Substitutions in an antibody Fv against a Gongylonema pulchrum DUF2887 domain-containing protein

The target is a DUF2887 domain-containing protein from Gongylonema pulchrum.

Target sequence: MEDLAEKIRKDTQSTTALTAQEKSALQKMEDIGKNSGLTVRQQVDQVKAIFNALSETEQQKIRDFLRSELPPRPSPPPQ

Starting Fv, numbered sequentially along each chain: VH: EVQLVESGGGLVQPGGSLRLSCAASGFHIGDNLMHWVRQAPGKGLEWVASIHTKKSSKSYADSVKGRFTISADTSKNTAYLQMNSLRAEDTAVYYCARGEFVESVFLIFGLDYWGQGTLVTVSS VL: DIQMTQSPSSLSASVGDRVTITCRASQSIGGDLAWYQQKPGKAPKLLIYSASSLESGVPSRFSGSRSGTDFTLTISSLQPEDFATYYCQQDYDILLTFGQGTKVEIK

The two are predicted to dock like this:
């Protein structure tokens, strides 16, 4: 199974859904998330600082892109 | 079909212990964040604990830190909450929930599936 | 901890009304906010994730919006099945927090 992080890295480079600035921010966030020299708290804080510095529109575009990279949700149980 | 089923609730005296289970089906808990959220009678939702299995990372609300332990057994696809030194204010319905997320960038897309809850009553 | 202040605590409305519920974060959380509906005796149900994204299977009368640290859930035309308690929740931090809830009652 292809690693989700590798899939996202590859698709980030080729997508037309994001601007260069949005791609650059996402790549920086991914690099921090892979840095085993940081604690999980440090990784989260640094990633969120980059993300929160983007405009609301940029943030939403990145969320939409990343959600599209995840597998479809399984069907919910009947209510 | 996704399903989360909590069990292990019941009546317990203050100072006692209980272990809650959350059996998951339709997805692998190792690929998700798993959470416990409680609701005291007539009150709002309160997050209790989360587990990030791949990073072996656990987080807890201050109100339970040192007393509760979240864990997971991926071979049984089950999350657990060990509750020790129980107090009356721990009385609540305890829900487990899953959070789908992009691990590499720590973005979460809500708590999309919840169990039915299990009641814990801490009373003399 | 990031505090989520939800308003109003309760409201009464009629079928067909436009209902607006607000949630304010104590700090910037980007768009890391979800909305849930809970009916008595039931588990919460996810309505909105990422501030404004509608969860699959949720009616389009529900919408979410964001302005800075202020977040809004809107029900454009209230239906009988929408009488419930609504919660916001931030998932920006590893320590999750919920708003205190808004009970929507029939007028």
């Amino acid at each position: 199974m292809e690693d989700l992080a590798e899939k996202i890295r590859k698709d980030t480079q080729s997508t037309t859904a994001l601007t260069a600035q949005e791609k650059s921010a996402l790549q920086k966030m991914e690099d921090i998330g892979k840095n085993s020299g940081l604690t999980v708290r440090q990784q989260v804080d640094q990633v969120k600082a980059i993300f929160n510095a983007l405009s609301e529109t940029e943030q939403q575009k990145i969320r939409d892109f990343l959600r599209s990279e995840l597998p479809p949700r399984p069907s919910p149980p009947p209510q | 079909e996704v399903q989360l089923v909590e069990s292990g609730g019941g009546l317990v005296q203050p100072g006692g212990s209980l272990r809650l289970s959350c059996a998951a089906s339709g997805f692998h808990i190792g690929d998700n964040l798993m959470h416990w959220v409680r609701q005291a009678p007539g009150k709002g939702l309160e997050w209790v604990a989360s587990i990030h299995t791949k990073k072996s990372s656990k987080s807890y609300a201050d109100s339970v830190k040192g007393r509760f332990t979240i864990s997971a057994d991926t071979s049984k696809n089950t999350a657990y909450l060990q509750m020790n030194s129980l107090r009356a204010e721990d009385t609540a319905v305890y829900y487990c929930a899953r959070g789908e997320f992009v691990e590499s960038v720590f973005l979460i897309f809500g708590l999309d599936y919840w169990g039915q809850g299990t009641l814990v009553t801490v009373s003399s | 901890d990031i505090q989520m202040t939800q308003s109003p605590s309760s409201l009464s409305a009629s079928v067909g009304d436009r209902v607006t519920i607000t949630c304010r974060a104590s700090q910037s959380i980007g768009g890391d906010l979800a909305w849930y509906q809970q009916k008595p005796g039931k588990a919460p149900k996810l309505l909105i994730y990422s501030a404004s994204s509608l969860e699959s299977g949720v009616p389009s009368r529900f919408s979410g919006s964001r302005s800075g640290t202020d977040f809004t859930l809107t029900i454009s035309s209230l239906q009988p099945e929408d009488f419930a308690t609504y919660y916001c929740q931030q998932d920006y931090d590893i320590l999750l927090t919920f708003g205190q809830g808004t009970k929507v009652e029939i007028k």

All structures and binding effects described here, however plausible, are computed rather than measured.

(1) The first design combines heavy-chain p.Asp112Ile with light-chain p.Ser50Asp and p.Tyr92Arg. In the starting Fv, which is the initial reference, Asp112 forms a salt bridge with target Arg73, Ser50 lies against target Arg63, and Tyr92 against target Lys48. The combination is predicted to be severely damaging. Asp50 gains a salt bridge to Arg63, but Ile112 touches Arg73 without pairing with its charge. Arg92 contacts target Asn52 and hydrogen bonds through its backbone to Lys48. The lost charge pair and a positive side chain near Lys48 are both plausible costs, although neither is isolated.

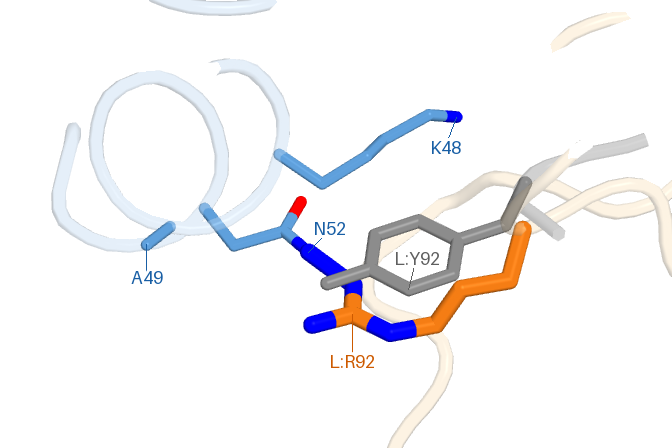
Light-chain p.Tyr92Arg, with the old side chain in gray, the new one in orange, and target Lys48, Ala49 and Asn52 in blue. Throughout, dashed lines are the polar contacts of just the one model drawn; the text counts only contacts that most of the models share.

(2) Heavy-chain p.Glu100Asp is paired with light-chain p.Tyr92Asp. Glu100, in CDR-H3, forms salt bridges with target Arg67 and Arg73 and touches Leu70, while Tyr92, in CDR-L3, rests on target Lys48. The design ranks higher and becomes the reference. The shorter Asp100 keeps the same partners, and Asp92 has no stable contact. Light-chain Gly30 and Asp32 gain contacts with target Arg63. Added negative charge may suit the surroundings of Lys48, but the gain cannot be assigned to either substitution.

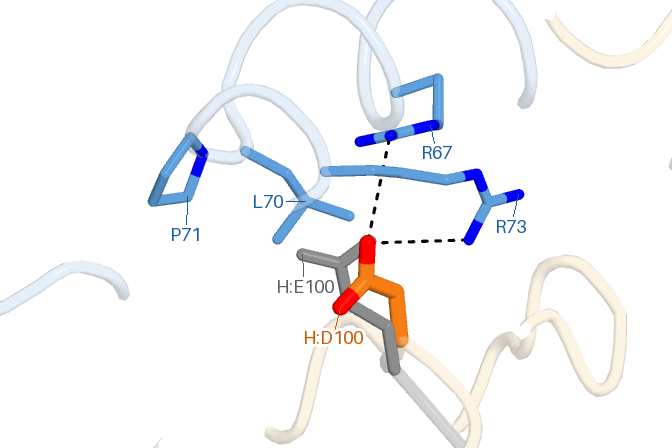
Heavy-chain p.Glu100Asp with target Arg67, Leu70, Pro71 and Arg73.

(3) The heavy chain receives p.Phe109Tyr and p.Tyr113Phe. Phe109 sits against target Arg63, Leu66, Arg67 and Leu70, with a backbone hydrogen bond to Arg73. Tyr113 contacts target Pro74 and Pro76 and hydrogen bonds to the Pro74 backbone. The pair is predicted to be tolerated, and the reference is unchanged. Tyr109 bonds to the backbone of Arg63 and Arg67 but gives up Leu66 and Arg73, while Phe113 loses its hydrogen bond and lies on target Pro76 and Pro77. Both positions keep an aromatic ring, and the gains and losses may balance.

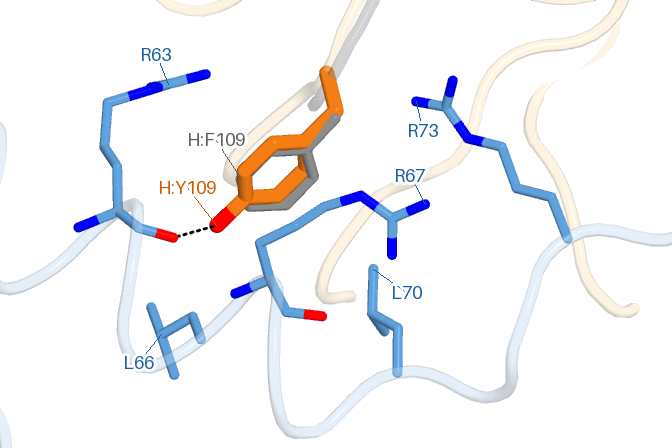
Heavy-chain p.Phe109Tyr with target Arg63, Leu66, Arg67, Leu70 and Arg73.

(4) This design carries heavy-chain p.Phe27Gly and p.Ile108Thr with light-chain p.Ile94Leu. Phe27 only grazes target Pro74, the Ile108 backbone bonds to target Arg63, and Ile94 contacts target Val44. The calculation favors the design, and all three substitutions are carried into the reference. Gly27 has no stable contact, Thr108 keeps the backbone bond, and Leu94 only brushes Val44. Heavy-chain Val2 and Arg98 also lose their contact with Pro74. These changes in contact do not explain the improvement.

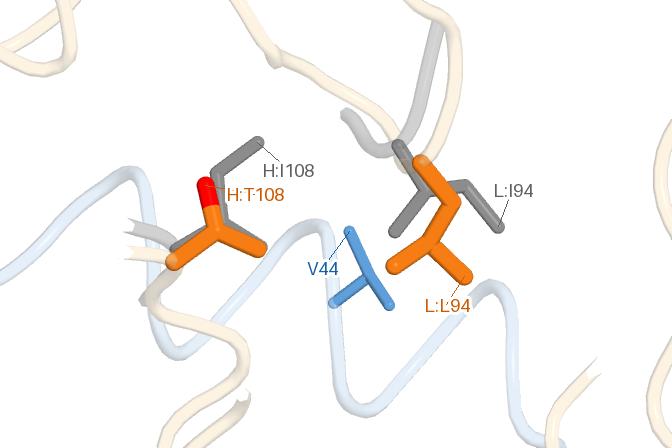
Light-chain p.Ile94Leu and heavy-chain p.Ile108Thr, shown with target Val44.

(5) Heavy-chain p.Val105Asp alters a CDR-H3 residue that lies against target Met29 and Glu30. The design ranks lower than the reference. Asp105 still touches Met29 and reaches target Leu66, but its carboxylate sits close to that of Glu30. Charge repulsion, together with the cost of placing a charge among hydrophobic side chains, probably accounts for the loss.

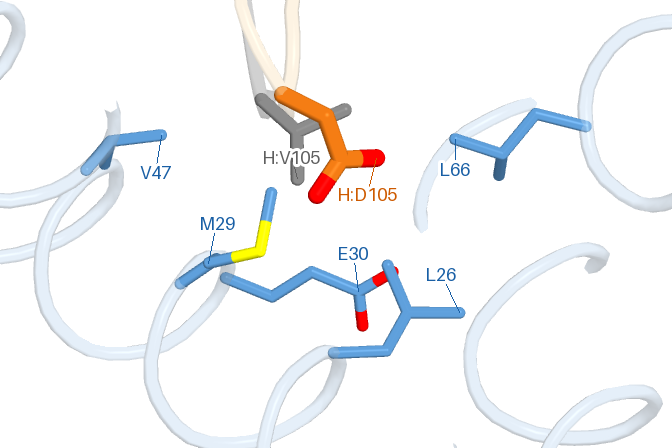
Heavy-chain p.Val105Asp with target Met29, Glu30 and Leu66.

(6) Heavy-chain p.Asp100Trp and p.Phe109Asp are made together. Asp100 pairs with target Arg67 and Arg73, and Phe109 covers the target surface from Arg63 to Leu70. The design is strongly disfavored by the calculation. Trp100 finds no stable partner, and Asp109 leaves the Phe109 site to form a salt bridge with Arg73. That bridge apparently cannot make up for the combined loss of aromatic packing and the charge pairs at position 100.

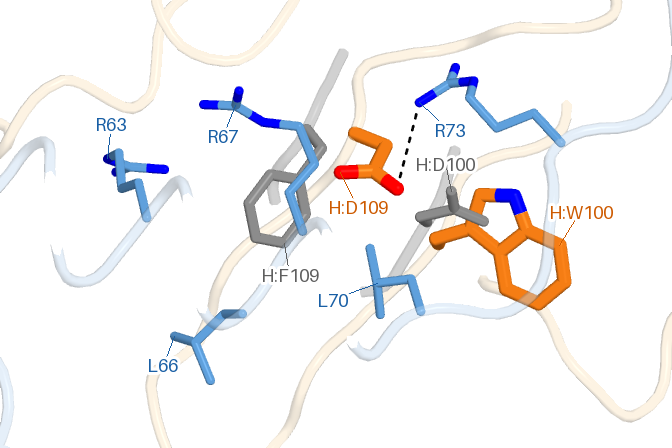
Heavy-chain p.Phe109Asp and p.Asp100Trp with target Arg63, Leu66, Arg67, Leu70 and Arg73.

(7) Heavy-chain p.Val105Thr and p.Leu107Ile accompany light-chain p.Asp93Ser. Val105 contacts target Met29 and Glu30, Leu107 contacts target Phe51, and Asp93 lightly touches target Val44 and Lys48. The design ranks about level with the reference and is not retained. Thr105 lies against Met29 and target Leu66, Ile107 adds target Arg63 and Leu66 to its Phe51 contact, and Ser93 remains peripheral. The heavy-chain replacements are close in size to the originals, which may be why they are accommodated.

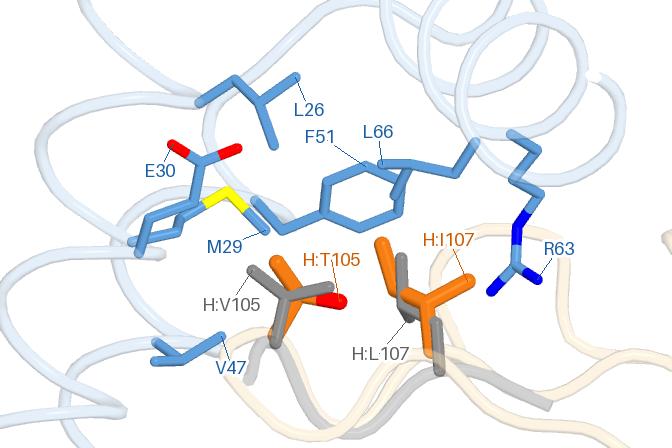
Heavy-chain p.Val105Thr and p.Leu107Ile with target Met29, Glu30, Phe51, Arg63 and Leu66.

(8) The light chain receives p.Asp32Gln, p.Tyr49Gln and p.Ser56Trp. Asp32 forms a salt bridge with target Arg63, framework Tyr49 lies against target Arg67, and Ser56 hydrogen bonds to target Ser75. The set is predicted to be tolerated, without displacing the reference. Gln32 touches Arg63 with no charge pairing, Gln49 makes only marginal contact, and heavy-chain Asp100 loses its bridge to target Arg73. Trp56 settles on target Pro76 and Pro77. Aromatic rings often pack well against proline, so this contact may offset the losses.

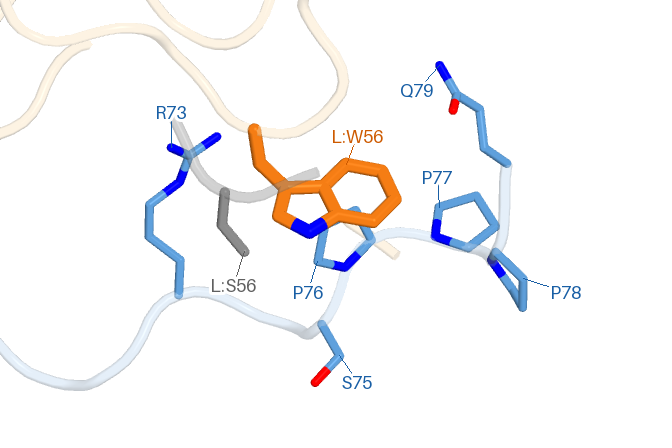
Light-chain p.Ser56Trp with target Ser75, Pro76 and Pro77.

(9) Heavy-chain p.Leu107Trp replaces the CDR-H3 leucine that contacts target Phe51. The design ranks far lower. Trp107 keeps Phe51 and also reaches target Lys48, Arg63 and Leu66, but its heavy-chain neighbors are disturbed: Phe106 loses target Val47, and Thr108 and Phe109 lose their interactions with Arg63. The rigid, bulky indole probably gains its contacts at the expense of the fit of the surrounding loop.

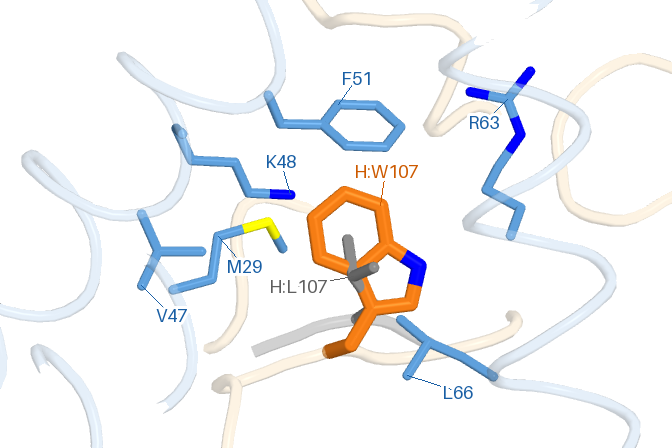
Heavy-chain p.Leu107Trp with target Lys48, Phe51, Arg63 and Leu66.

(10) Heavy-chain p.Gly110Leu adds a side chain at a CDR-H3 position that only skims target Arg73. The substitution is predicted to be highly damaging. The modelled placement is too uncertain for new contacts to be described. Glycine may be needed because space is tight or because the loop takes a backbone conformation that leucine adopts poorly, but both explanations are tentative.

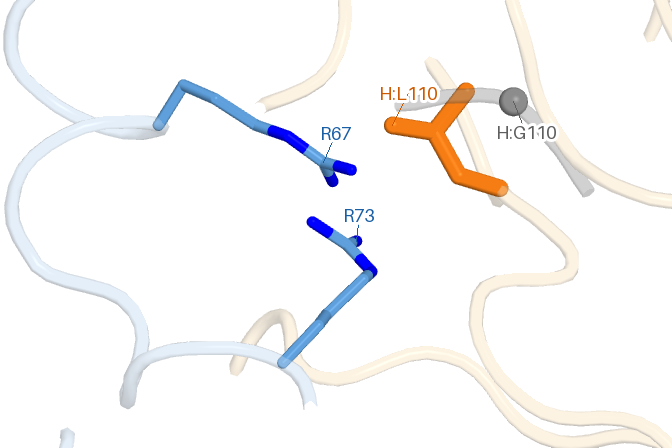
Heavy-chain p.Gly110Leu with target Arg67 and Arg73.

(11) Heavy-chain p.Phe106Leu is combined with light-chain p.Asp32Asn. Phe106 lies on a target helix at Gln43, Val44 and Val47, and Asp32 pairs with target Arg63. The calculation disfavors the design. Leu106 no longer reaches Val47, and Asn32 exchanges the salt bridge for hydrogen bonds to target Asn52 and Arg63. Because a neutral residue at position 32 is tolerated in design 8, reduced packing at position 106 is the likelier cause, although neither substitution is tested alone.

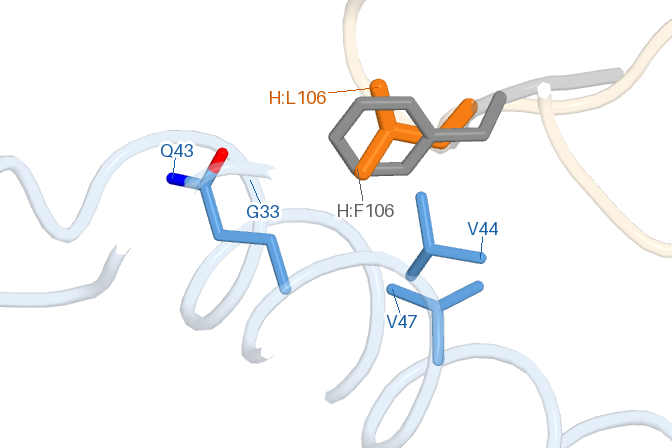
Heavy-chain p.Phe106Leu with target Gln43, Val44 and Val47.

(12) Heavy-chain p.Phe109Ala replaces the ring that lies against target Arg63, Leu66, Arg67 and Leu70. This design ranks far below the reference. Ala109 has no stable contact, heavy-chain Leu107 loses target Phe51, and heavy-chain Thr108 loses its bond to Arg63. Together with designs 3 and 6, the result suggests that an aromatic ring here anchors this part of CDR-H3.

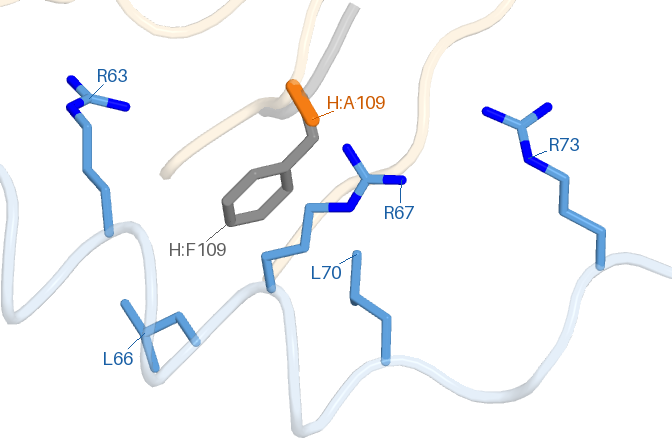
Heavy-chain p.Phe109Ala with target Arg63, Leu66, Arg67 and Leu70.

(13) Heavy-chain p.Leu107Lys changes the residue resting on target Phe51. The substitution is predicted to be advantageous, and the design becomes the reference. Lys107 keeps Phe51 and adds target Leu66 without forming a salt bridge. Heavy-chain Val2, Ser104 and Val105 gain contacts with target Pro74, Ala5 and Leu66, respectively. The slender, flexible hydrocarbon portion of lysine may extend the packing without the crowding inferred for tryptophan. The contacts reveal no role for its charge.

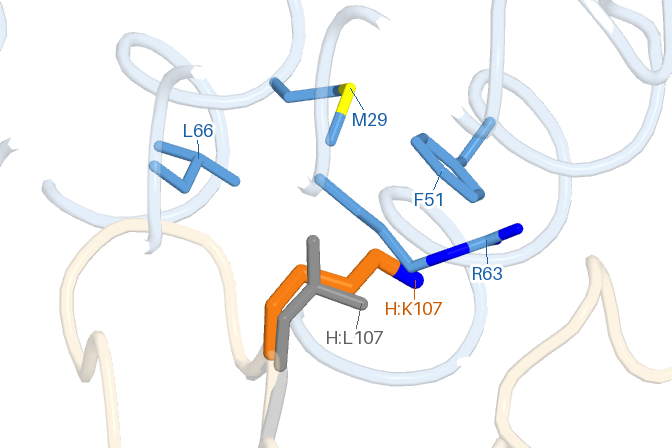
Heavy-chain p.Leu107Lys with target Met29, Phe51, Arg63 and Leu66.

(14) Heavy-chain p.Ser104Tyr enlarges a CDR-H3 residue that touches target Ala5. The design is disfavored relative to the reference. Tyr104 keeps Ala5 and extends to target Glu30, Gly33 and Lys34, while light-chain Ser28 loses a backbone hydrogen bond to target Asn52. The added contacts do not explain the decline, though the larger ring may shift how the Fv sits on the target.

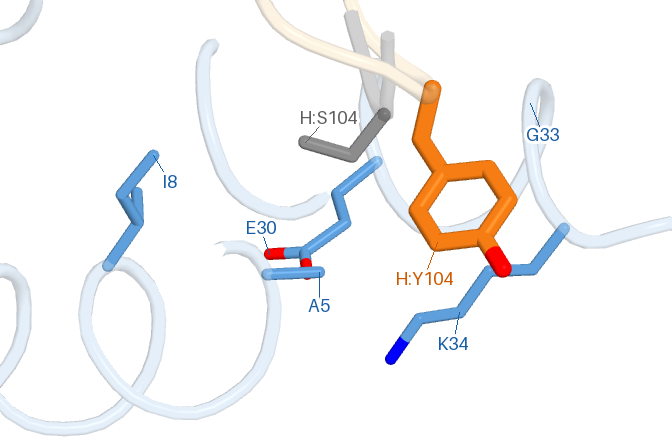
Heavy-chain p.Ser104Tyr with target Ala5, Glu30, Gly33 and Lys34.

(15) Heavy-chain p.Val105Pro is joined by light-chain p.Ile29Val and p.Leu94Ile. Val105 contacts target Met29, Glu30 and Leu66, Ile29 grazes target Asn52, and Leu94 now rests on target Val44. The combination is predicted to be severely damaging. Pro105 keeps the valine's partners and adds target Leu26, Val29 remains marginal, and Ile94 moves to target Arg41. Heavy-chain Phe106 loses target Gln43 and Val44. Proline may constrain the backbone and displace the adjacent ring, but the light-chain substitutions could also contribute.

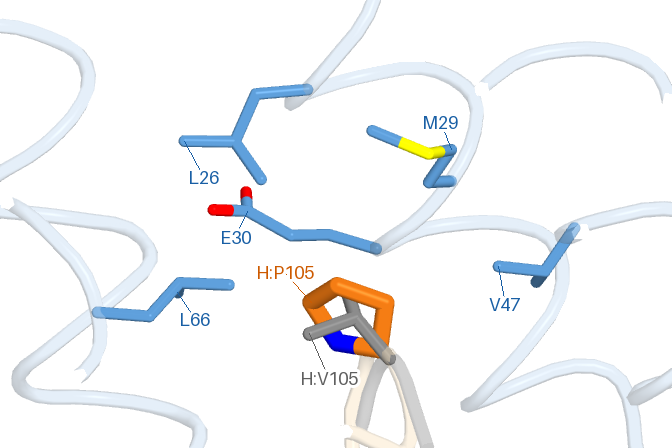
Heavy-chain p.Val105Pro with target Leu26, Met29, Glu30 and Leu66.

Design 13 is the best overall, ranking far higher than the starting Fv with a confidently predicted interface. It carries heavy-chain p.Phe27Gly, p.Glu100Asp, p.Leu107Lys and p.Ile108Thr, and light-chain p.Tyr92Asp and p.Ile94Leu.

Final sequence: VH: EVQLVESGGGLVQPGGSLRLSCAASGGHIGDNLMHWVRQAPGKGLEWVASIHTKKSSKSYADSVKGRFTISADTSKNTAYLQMNSLRAEDTAVYYCARGDFVESVFKTFGLDYWGQGTLVTVSS VL: DIQMTQSPSSLSASVGDRVTITCRASQSIGGDLAWYQQKPGKAPKLLIYSASSLESGVPSRFSGSRSGTDFTLTISSLQPEDFATYYCQQDDDLLLTFGQGTKVEIK

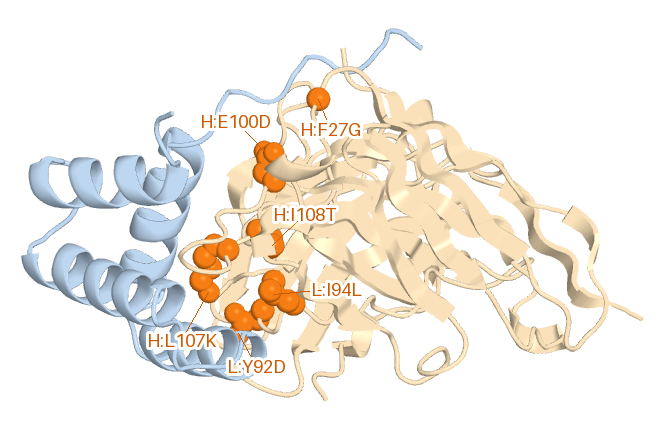
The final complex, with the target in pale blue, the Fv in pale orange, and side chains that differ from the start as orange spheres.

The predictions favor an interface carried by CDR-H3, with hydrophobic packing bordered by acidic residues. On the heavy chain, they favor an aromatic ring at 109 against target Arg63, Leu66, Arg67 and Leu70, and probably phenylalanine at 106 against target Gln43, Val44 and Val47. Heavy-chain position 105 suits a small uncharged residue such as valine or threonine, and 107 a slender side chain, with lysine ranking highest. Serine is preferred to tyrosine at 104, and glycine to leucine at 110.

The favored design also matches the target's positive charges. Heavy-chain Asp100 pairs with target Arg67 and Arg73, heavy-chain Asp112 and light-chain Glu55 with Arg73, and light-chain Asp92, in the final model, with target Lys48. The calculation disfavors an acid beside target Glu30, loss of the ring at heavy-chain 109, and bulky replacements at heavy-chain 104, 107 and 110, even where they add contacts. On the weaker evidence of combined substitutions, it also disfavors proline at heavy-chain 105, arginine at light-chain 92, and removal of the acids at heavy-chain 100 and 112.